Scientist: A serine at the start of a helix sits in the middle of this site, on a thioredoxin domain-containing protein from Microbacteriaceae.

The target is: MTVGRFLGTRPERGVPMSDPALVPGAALADAKVTTSDGRIVALSELLGGNPAVIHFMRTATCSACMAHGKVLGKLAEQGRLGTARVVFLTAGGAADAAQVEKVLTPPVAVAAVGADHSAFGLKRSGQFQQSATIVVDSDMVVRQATLAAMPHKSFDRVATIAAIDGMAAA

The starting nanobody is: QVQLQESGGGLVQPGGSLRLSCAASGSISSFLNVGWYRQPPGKQREWVATIIDGGIIAYADSVKGRFAISRDNAKNTVYLQMNDLKPEDTAVYYCNAETERGESWGQGTQVTVSS

Here is the predicted structure of the unmutated complex.
Amino acid sequence: MTVGRFLGTRPERGVPMSDPALVPGAALADAKVTTSDGRIVALSELLGGNPAVIHFMRTATCSACMAHGKVLGKLAEQGRLGTARVVFLTAGGAADAAQVEKVLTPPVAVAAVGADHSAFGLKRSGQFQQSATIVVDSDMVVRQATLAAMPHKSFDRVATIAAIDGMAAA
Amino acid sequence: QVQLQESGGGLVQPGGSLRLSCAASGSISSFLNVGWYRQPPGKQREWVATIIDGGIIAYADSVKGRFAISRDNAKNTVYLQMNDLKPEDTAVYYCNAETERGESWGQGTQVTVSS
Repeated sequence: MTVGRFLGTRPERGVPMSDPALVPGAALADAKVTTSDGRIVALSELLGGNPAVIHFMRTATCSACMAHGKVLGKLAEQGRLGTARVVFLTAGGAADAAQVEKVLTPPVAVAAVGADHSAFGLKRSGQFQQSATIVVDSDMVVRQATLAAMPHKSFDRVATIAAIDGMAAA
Repeated sequence: QVQLQESGGGLVQPGGSLRLSCAASGSISSFLNVGWYRQPPGKQREWVATIIDGGIIAYADSVKGRFAISRDNAKNTVYLQMNDLKPEDTAVYYCNAETERGESWGQGTQVTVSS
């Protein structure tokens, strides 16, 4: 079964769970984001009506997030993500997005969300910003989510591909 | 917090090699991911390479094929082997480790590539 009661993985014990807004079936908030050139746009504009794999970076210098972005970029180049866009969202502003873009190049898109990811229901606990990788369909409905306080656990390649495949078969 | 100390930097001619070490005060088997960053003169710190628990390794495009990250849990050390060095690789190199208790940075080691 490629789709169960819950499409994503839950954080492990000892890490606060995020707001339920990032669970399968929920509508992802269409919050404003800032591109590296300073434009402020709705997230839906970046997605352009396409499905997406969206990664919420712990910080603009997050080394695990960079590794996830390299993996996702390669998957996209290989056609493994179908029509889905790959978007990395960092805290900060245009300069932070520009720094991430030095590492994560097309087909990975990058934008900034401001102080933190609270517009999307992710939490910050002390120094730790919750991080996540989610799959949304073309209506920005969450199909799969992997959430973690620790960014090395915030991407599940198998679950991500399974969710993409599940949408393509529909 | 785990303390990290980089070593192995120095002056090298273009085309040369250096091996950086990042020694940890505690067991690196508890590290969830280890990264190398660098700060070129007058620029912001930039990502170079990462090794994640479970064996995923990734590199910045500018160093891919020339640099290799590795870890030796028995020695509590992470390495960055840097080959075919270029003047643009000149920077202070920092290691970074993430654990369940937080993120740690080393103090940095200078690498200068000049004739």

Colleague: Every structure and binding outcome here is computed, not measured. We compare each design with the template, meaning the best binder so far.

Scientist: Which way does affinity move with G to N at position 35?

Colleague: Downward, by prediction. This CDR1 glycine grazes the target's S63, and with asparagine no reliable pose emerges. There may be no room for a side chain.

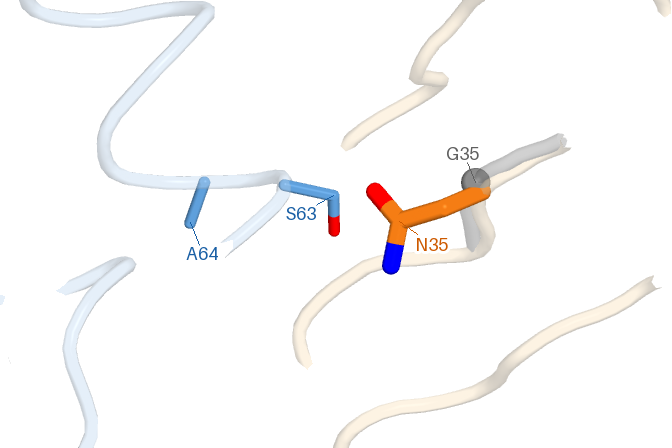
G to N at position 35, overlaid on the template's pose near target S63 and A64, with the old residue gray, the new orange and the target blue. Only one of the repeated predictions is pictured each time, with dashes for its possible hydrogen bonds; the text goes by what most predictions agree on, which may be fewer bonds.

Scientist: Tell me if E to K at position 98 compromises binding.

Colleague: Yes, predicted binding suffers. The CDR3 glutamate forms a salt bridge with target R58 and lies against M150 and P151. Lysine leaves the docking uncertain, perhaps because that arginine repels it.

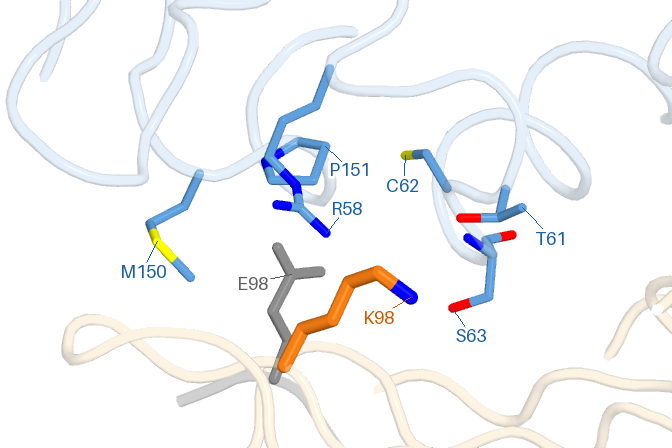
E to K at position 98, overlaid on the template's pose near target R58, M150 and P151.

Scientist: Does I to T at position 56 improve binding, or is it a liability?

Colleague: It's a predicted liability. The CDR2 isoleucine only brushes target A67 and V71, yet threonine gives no dependable placement. Even light nonpolar cover may matter there.

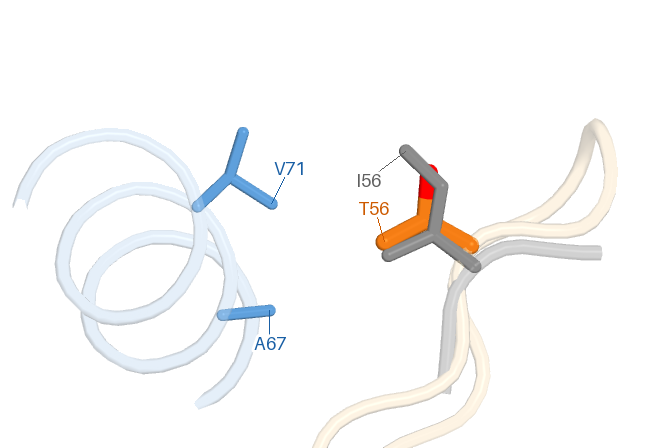
I to T at position 56, beside target A67 and V71.

Scientist: Where does affinity go with F to L at position 31?

Colleague: Upward in the model, so this becomes the template. Neither CDR1 residue keeps steady contact with the target, suggesting an indirect effect. Binder N33 moves its hydrogen bond from target S63 to H152, which binder D53 now also touches. Binder E98 meets target C62 and loses its salt bridge to R58.

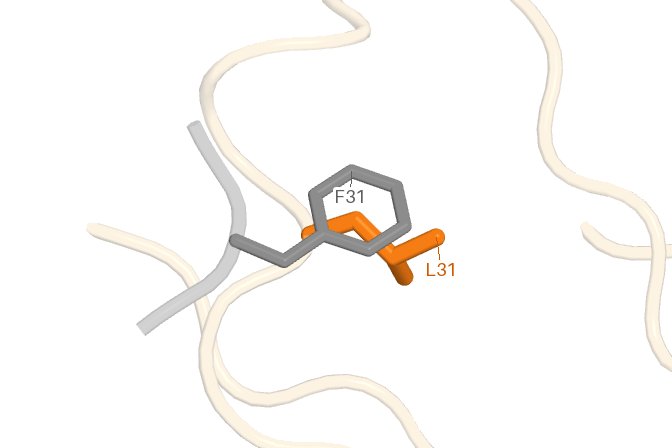
F to L at position 31, with no target residue close enough to draw.

Scientist: Does E to R at position 98 compromise binding?

Colleague: Yes, severely, as predicted binding goes. The template's glutamate rests on target C62 and S63 and hydrogen-bonds to the backbone of S63 and A64. Arginine, like lysine, leaves the pose unresolved, suggesting that positive charge is unwelcome here.

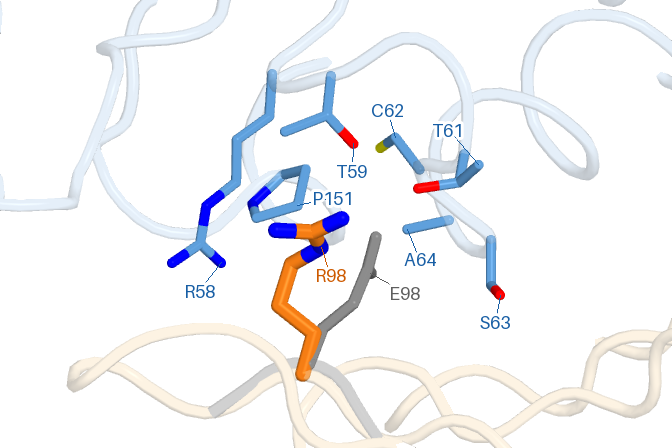
E to R at position 98, overlaid on the template's pose near target R58, C62, S63 and A64.

Scientist: Is A to S at position 58 an improvement or a liability?

Colleague: A large predicted liability. This CDR2 alanine nestles against target A67 and K70, and serine yields no convincing complex. Its hydroxyl may be buried without a partner.

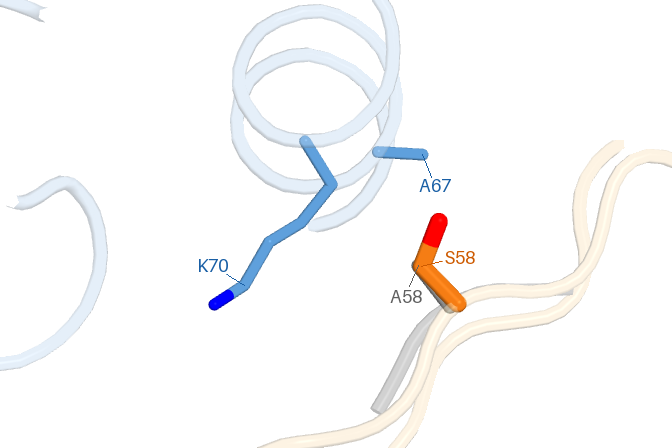
A to S at position 58, beside target A67 and K70.

Scientist: Which direction does affinity take with Y to W at position 59?

Colleague: Sharply downward, by prediction. The CDR2 tyrosine only skims target K70, so its contacts don't explain why the docking becomes unreliable.

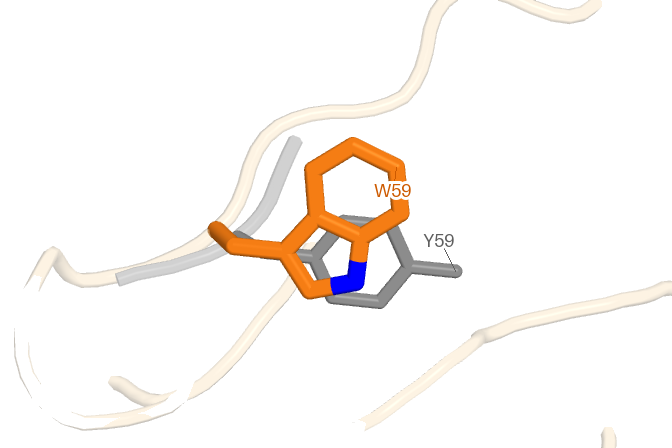
Y to W at position 59, with no target residue near enough to show.

Scientist: Tell me if L to N at position 32, with I to L at position 52, compromises binding.

Colleague: It doesn't; predicted binding strengthens, and both changes enter the template. In CDR1, leucine merely grazes target M150 and H152, whereas asparagine settles against H152. In CDR2, position 52 keeps target A64 and trades H152 for A67, which binder T50 also reaches. Hydrogen bonds from binder N33 to target H152 and binder E98 to target A64 disappear. Better packing may outweigh them, but neither change can take sole credit.

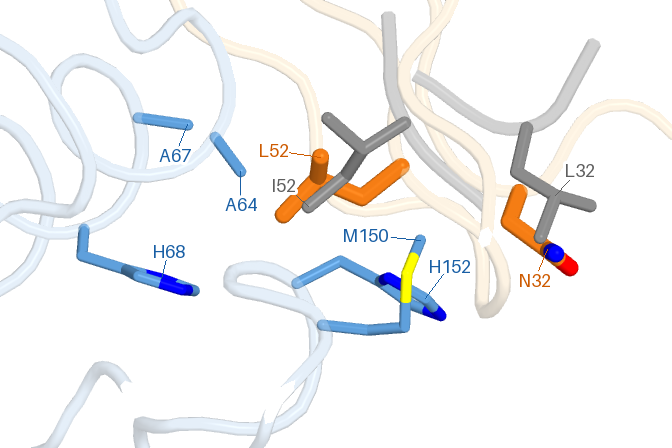
L to N at position 32 and I to L at position 52, with target A64, A67, M150 and H152.

Scientist: Does R to E at position 101 help or hurt?

Colleague: Neither; it's predicted to be neutral, so the template stays. The CDR3 arginine brushes target Q127. Glutamate gains a backbone hydrogen bond there, while binder Y37 loses one to target S63.

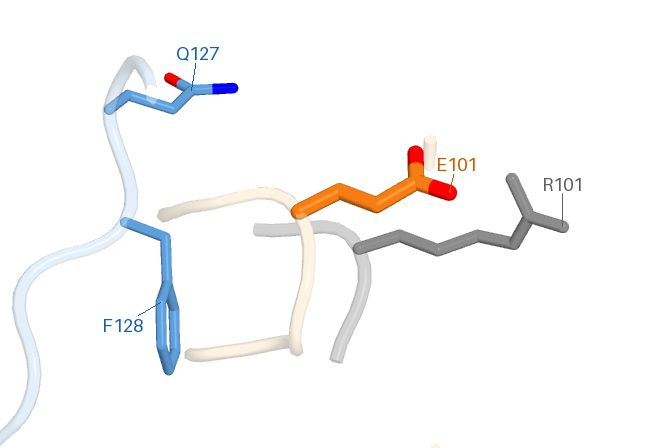
R to E at position 101, near target Q127 and F128.

Scientist: Where does R to N at position 101 move affinity?

Colleague: Nowhere; computed affinity stays about level. A faint contact with target Q127 gives way to one with F128, so this side chain probably contributes little.

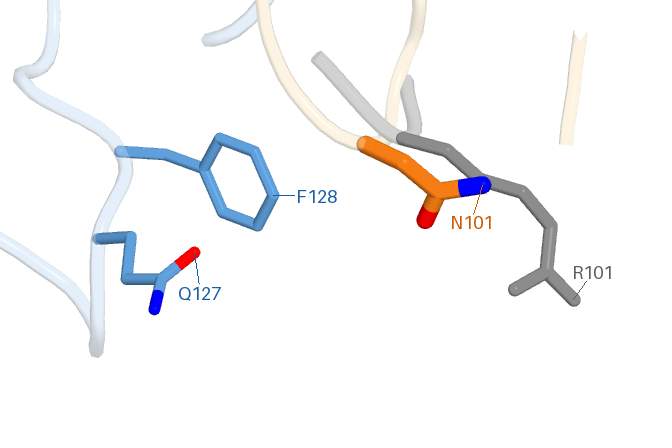
R to N at position 101, near target Q127 and F128.

Scientist: Is binding compromised by N to R at position 33 plus R to K at position 101?

Colleague: Yes, predicted binding falls steeply. In the template, binder N33 lies against target H152 and binder R101 skims target Q127; the new design has no trustworthy pose. Crowding by arginine at 33 is plausible, since 101 tolerates other changes, but that cause isn't isolated.

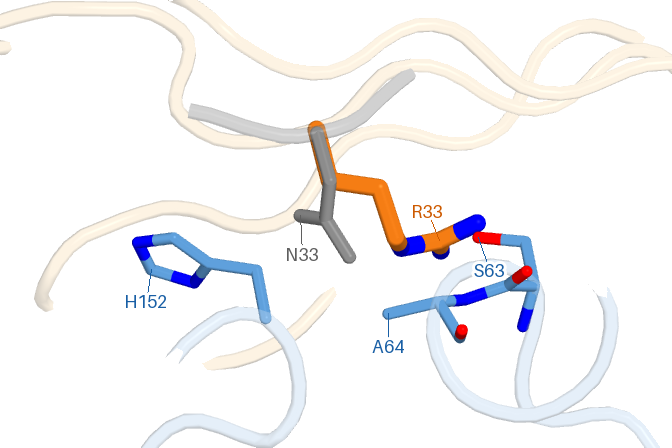
N to R at position 33, overlaid on the template's pose near target S63, A64 and H152.

Scientist: Does E to V at position 100 improve binding, or is it a liability?

Colleague: Neither, in the model, and it isn't kept. Both CDR3 side chains lean on target M150, so that contact apparently needs no charge.

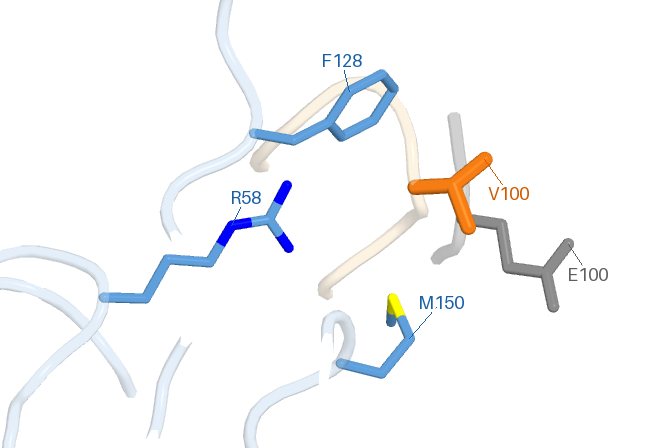
E to V at position 100, with target R58, F128 and M150.

Scientist: Which way does affinity go with L to S at position 52?

Colleague: Far downward, by prediction. Leucine covers target A64 and A67, and serine leaves the binder's placement in doubt. Those small alanines probably need a larger nonpolar partner to reach them.

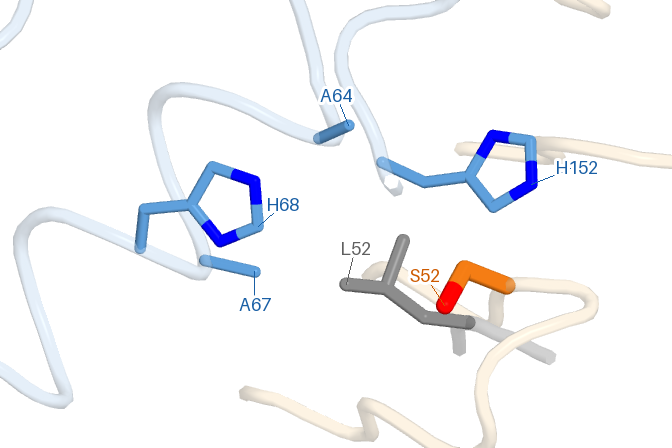
L to S at position 52, with target A64, A67, H68 and H152.

Scientist: Tell me if N to L at position 32, with T to S at position 99, compromises binding.

Colleague: Yes, modelled binding weakens. Position 32 still rests on target H152, and 99 in CDR3 still grazes target R58, F128 and M150. Binder N33 gains a hydrogen bond to target H152, while binder Y37 loses one to target S63. These contacts don't reveal which change is responsible.

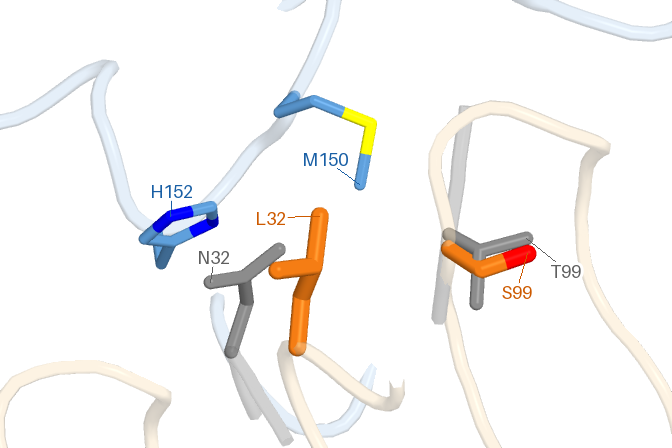
N to L at position 32 and T to S at position 99, with target M150 and H152.

Scientist: Is G to E at position 102 a gain or a liability?

Colleague: Neither; expected binding is about the same, and glycine stays. This CDR3 position seems peripheral: glycine brushes target R58 and F128, glutamate only F128.

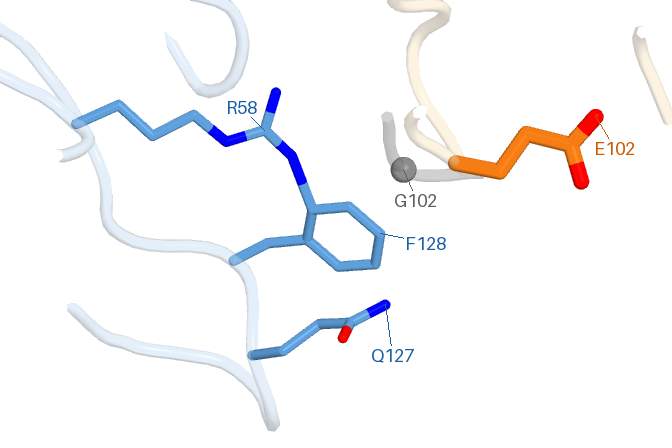
G to E at position 102, near target R58, Q127 and F128.

Scientist: How does affinity move with T to S at position 50?

Colleague: Steeply downward, in the prediction. Both CDR2 residues touch target S63 and hydrogen-bond to its backbone, but serine loses the contact with target A67. Threonine's extra methyl group probably fills that space.

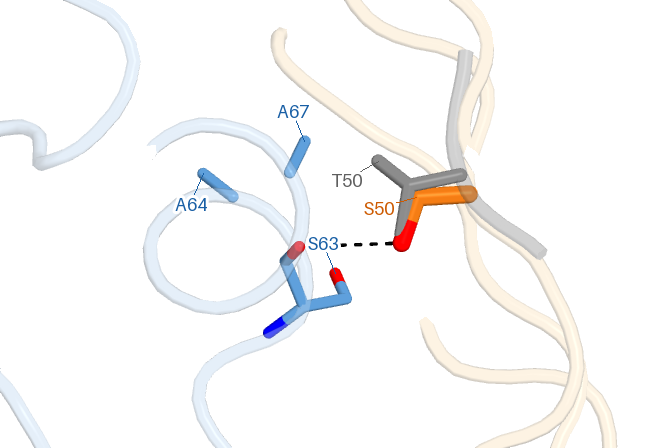
T to S at position 50, with target S63, A64 and A67.

Scientist: Does E to L at position 98 compromise binding?

Colleague: It doesn't; predicted binding strengthens greatly, making this the template. Glutamate hydrogen-bonds to the backbone of target S63, whereas leucine fits against target R58, M150 and P151. Binder E103 gains a salt bridge with target R58 and a backbone hydrogen bond to Q127, though binder L52 loses target A67. Leucine likely suits the nonpolar methionine and proline while avoiding a buried charge.

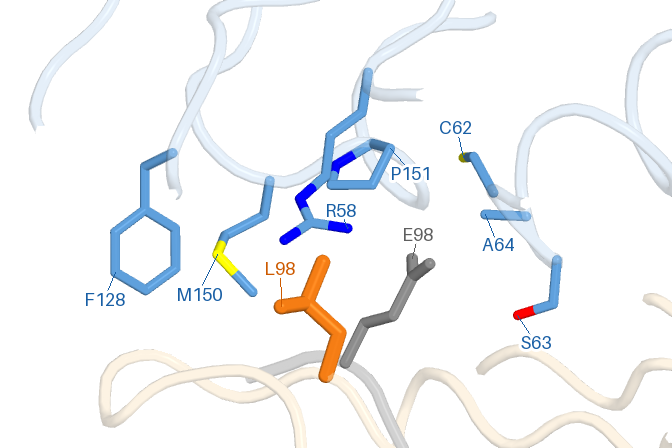
E to L at position 98, with target R58, S63, M150 and P151.

Scientist: Which design is best overall?

Colleague: That one, combining L31, N32, L52 and L98. It is predicted to bind far better than the start, with a confidently modelled interface.

Its sequence is: QVQLQESGGGLVQPGGSLRLSCAASGSISSLNNVGWYRQPPGKQREWVATILDGGIIAYADSVKGRFAISRDNAKNTVYLQMNDLKPEDTAVYYCNALTERGESWGQGTQVTVSS

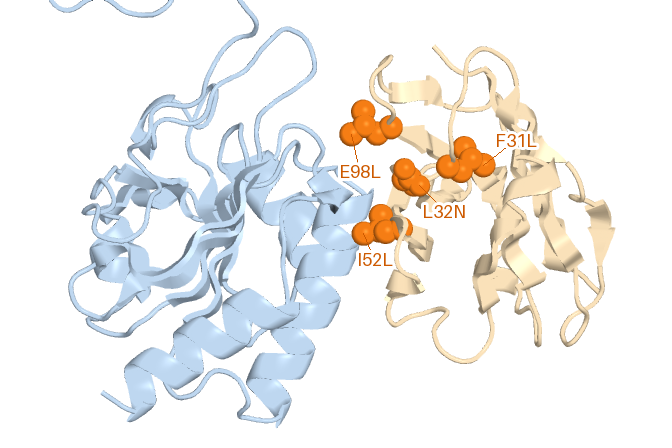
The final complex, with the target pale blue, the binder pale orange and side chains differing from the start as orange spheres.

Scientist: So what does this target want from a binder?

Colleague: The predictions favor hydrogen bonds to target S63 from binder N33, Y37 and T50, surrounded by nonpolar packing along that helix from binder W47, L52, A58 and the T50 methyl. They favor leucine at 98 against target M150 and P151, and the best design sets its N32 against target H152. Its acidic D53, D61 and E103 pair with target K153, K70 and R58, respectively. Binder positions 100 to 102 appear tolerant.

They disfavor positive charge at binder position 98 and possibly 33, added bulk at 35 or 59, serine at 50, 52 or 58, and threonine at 56.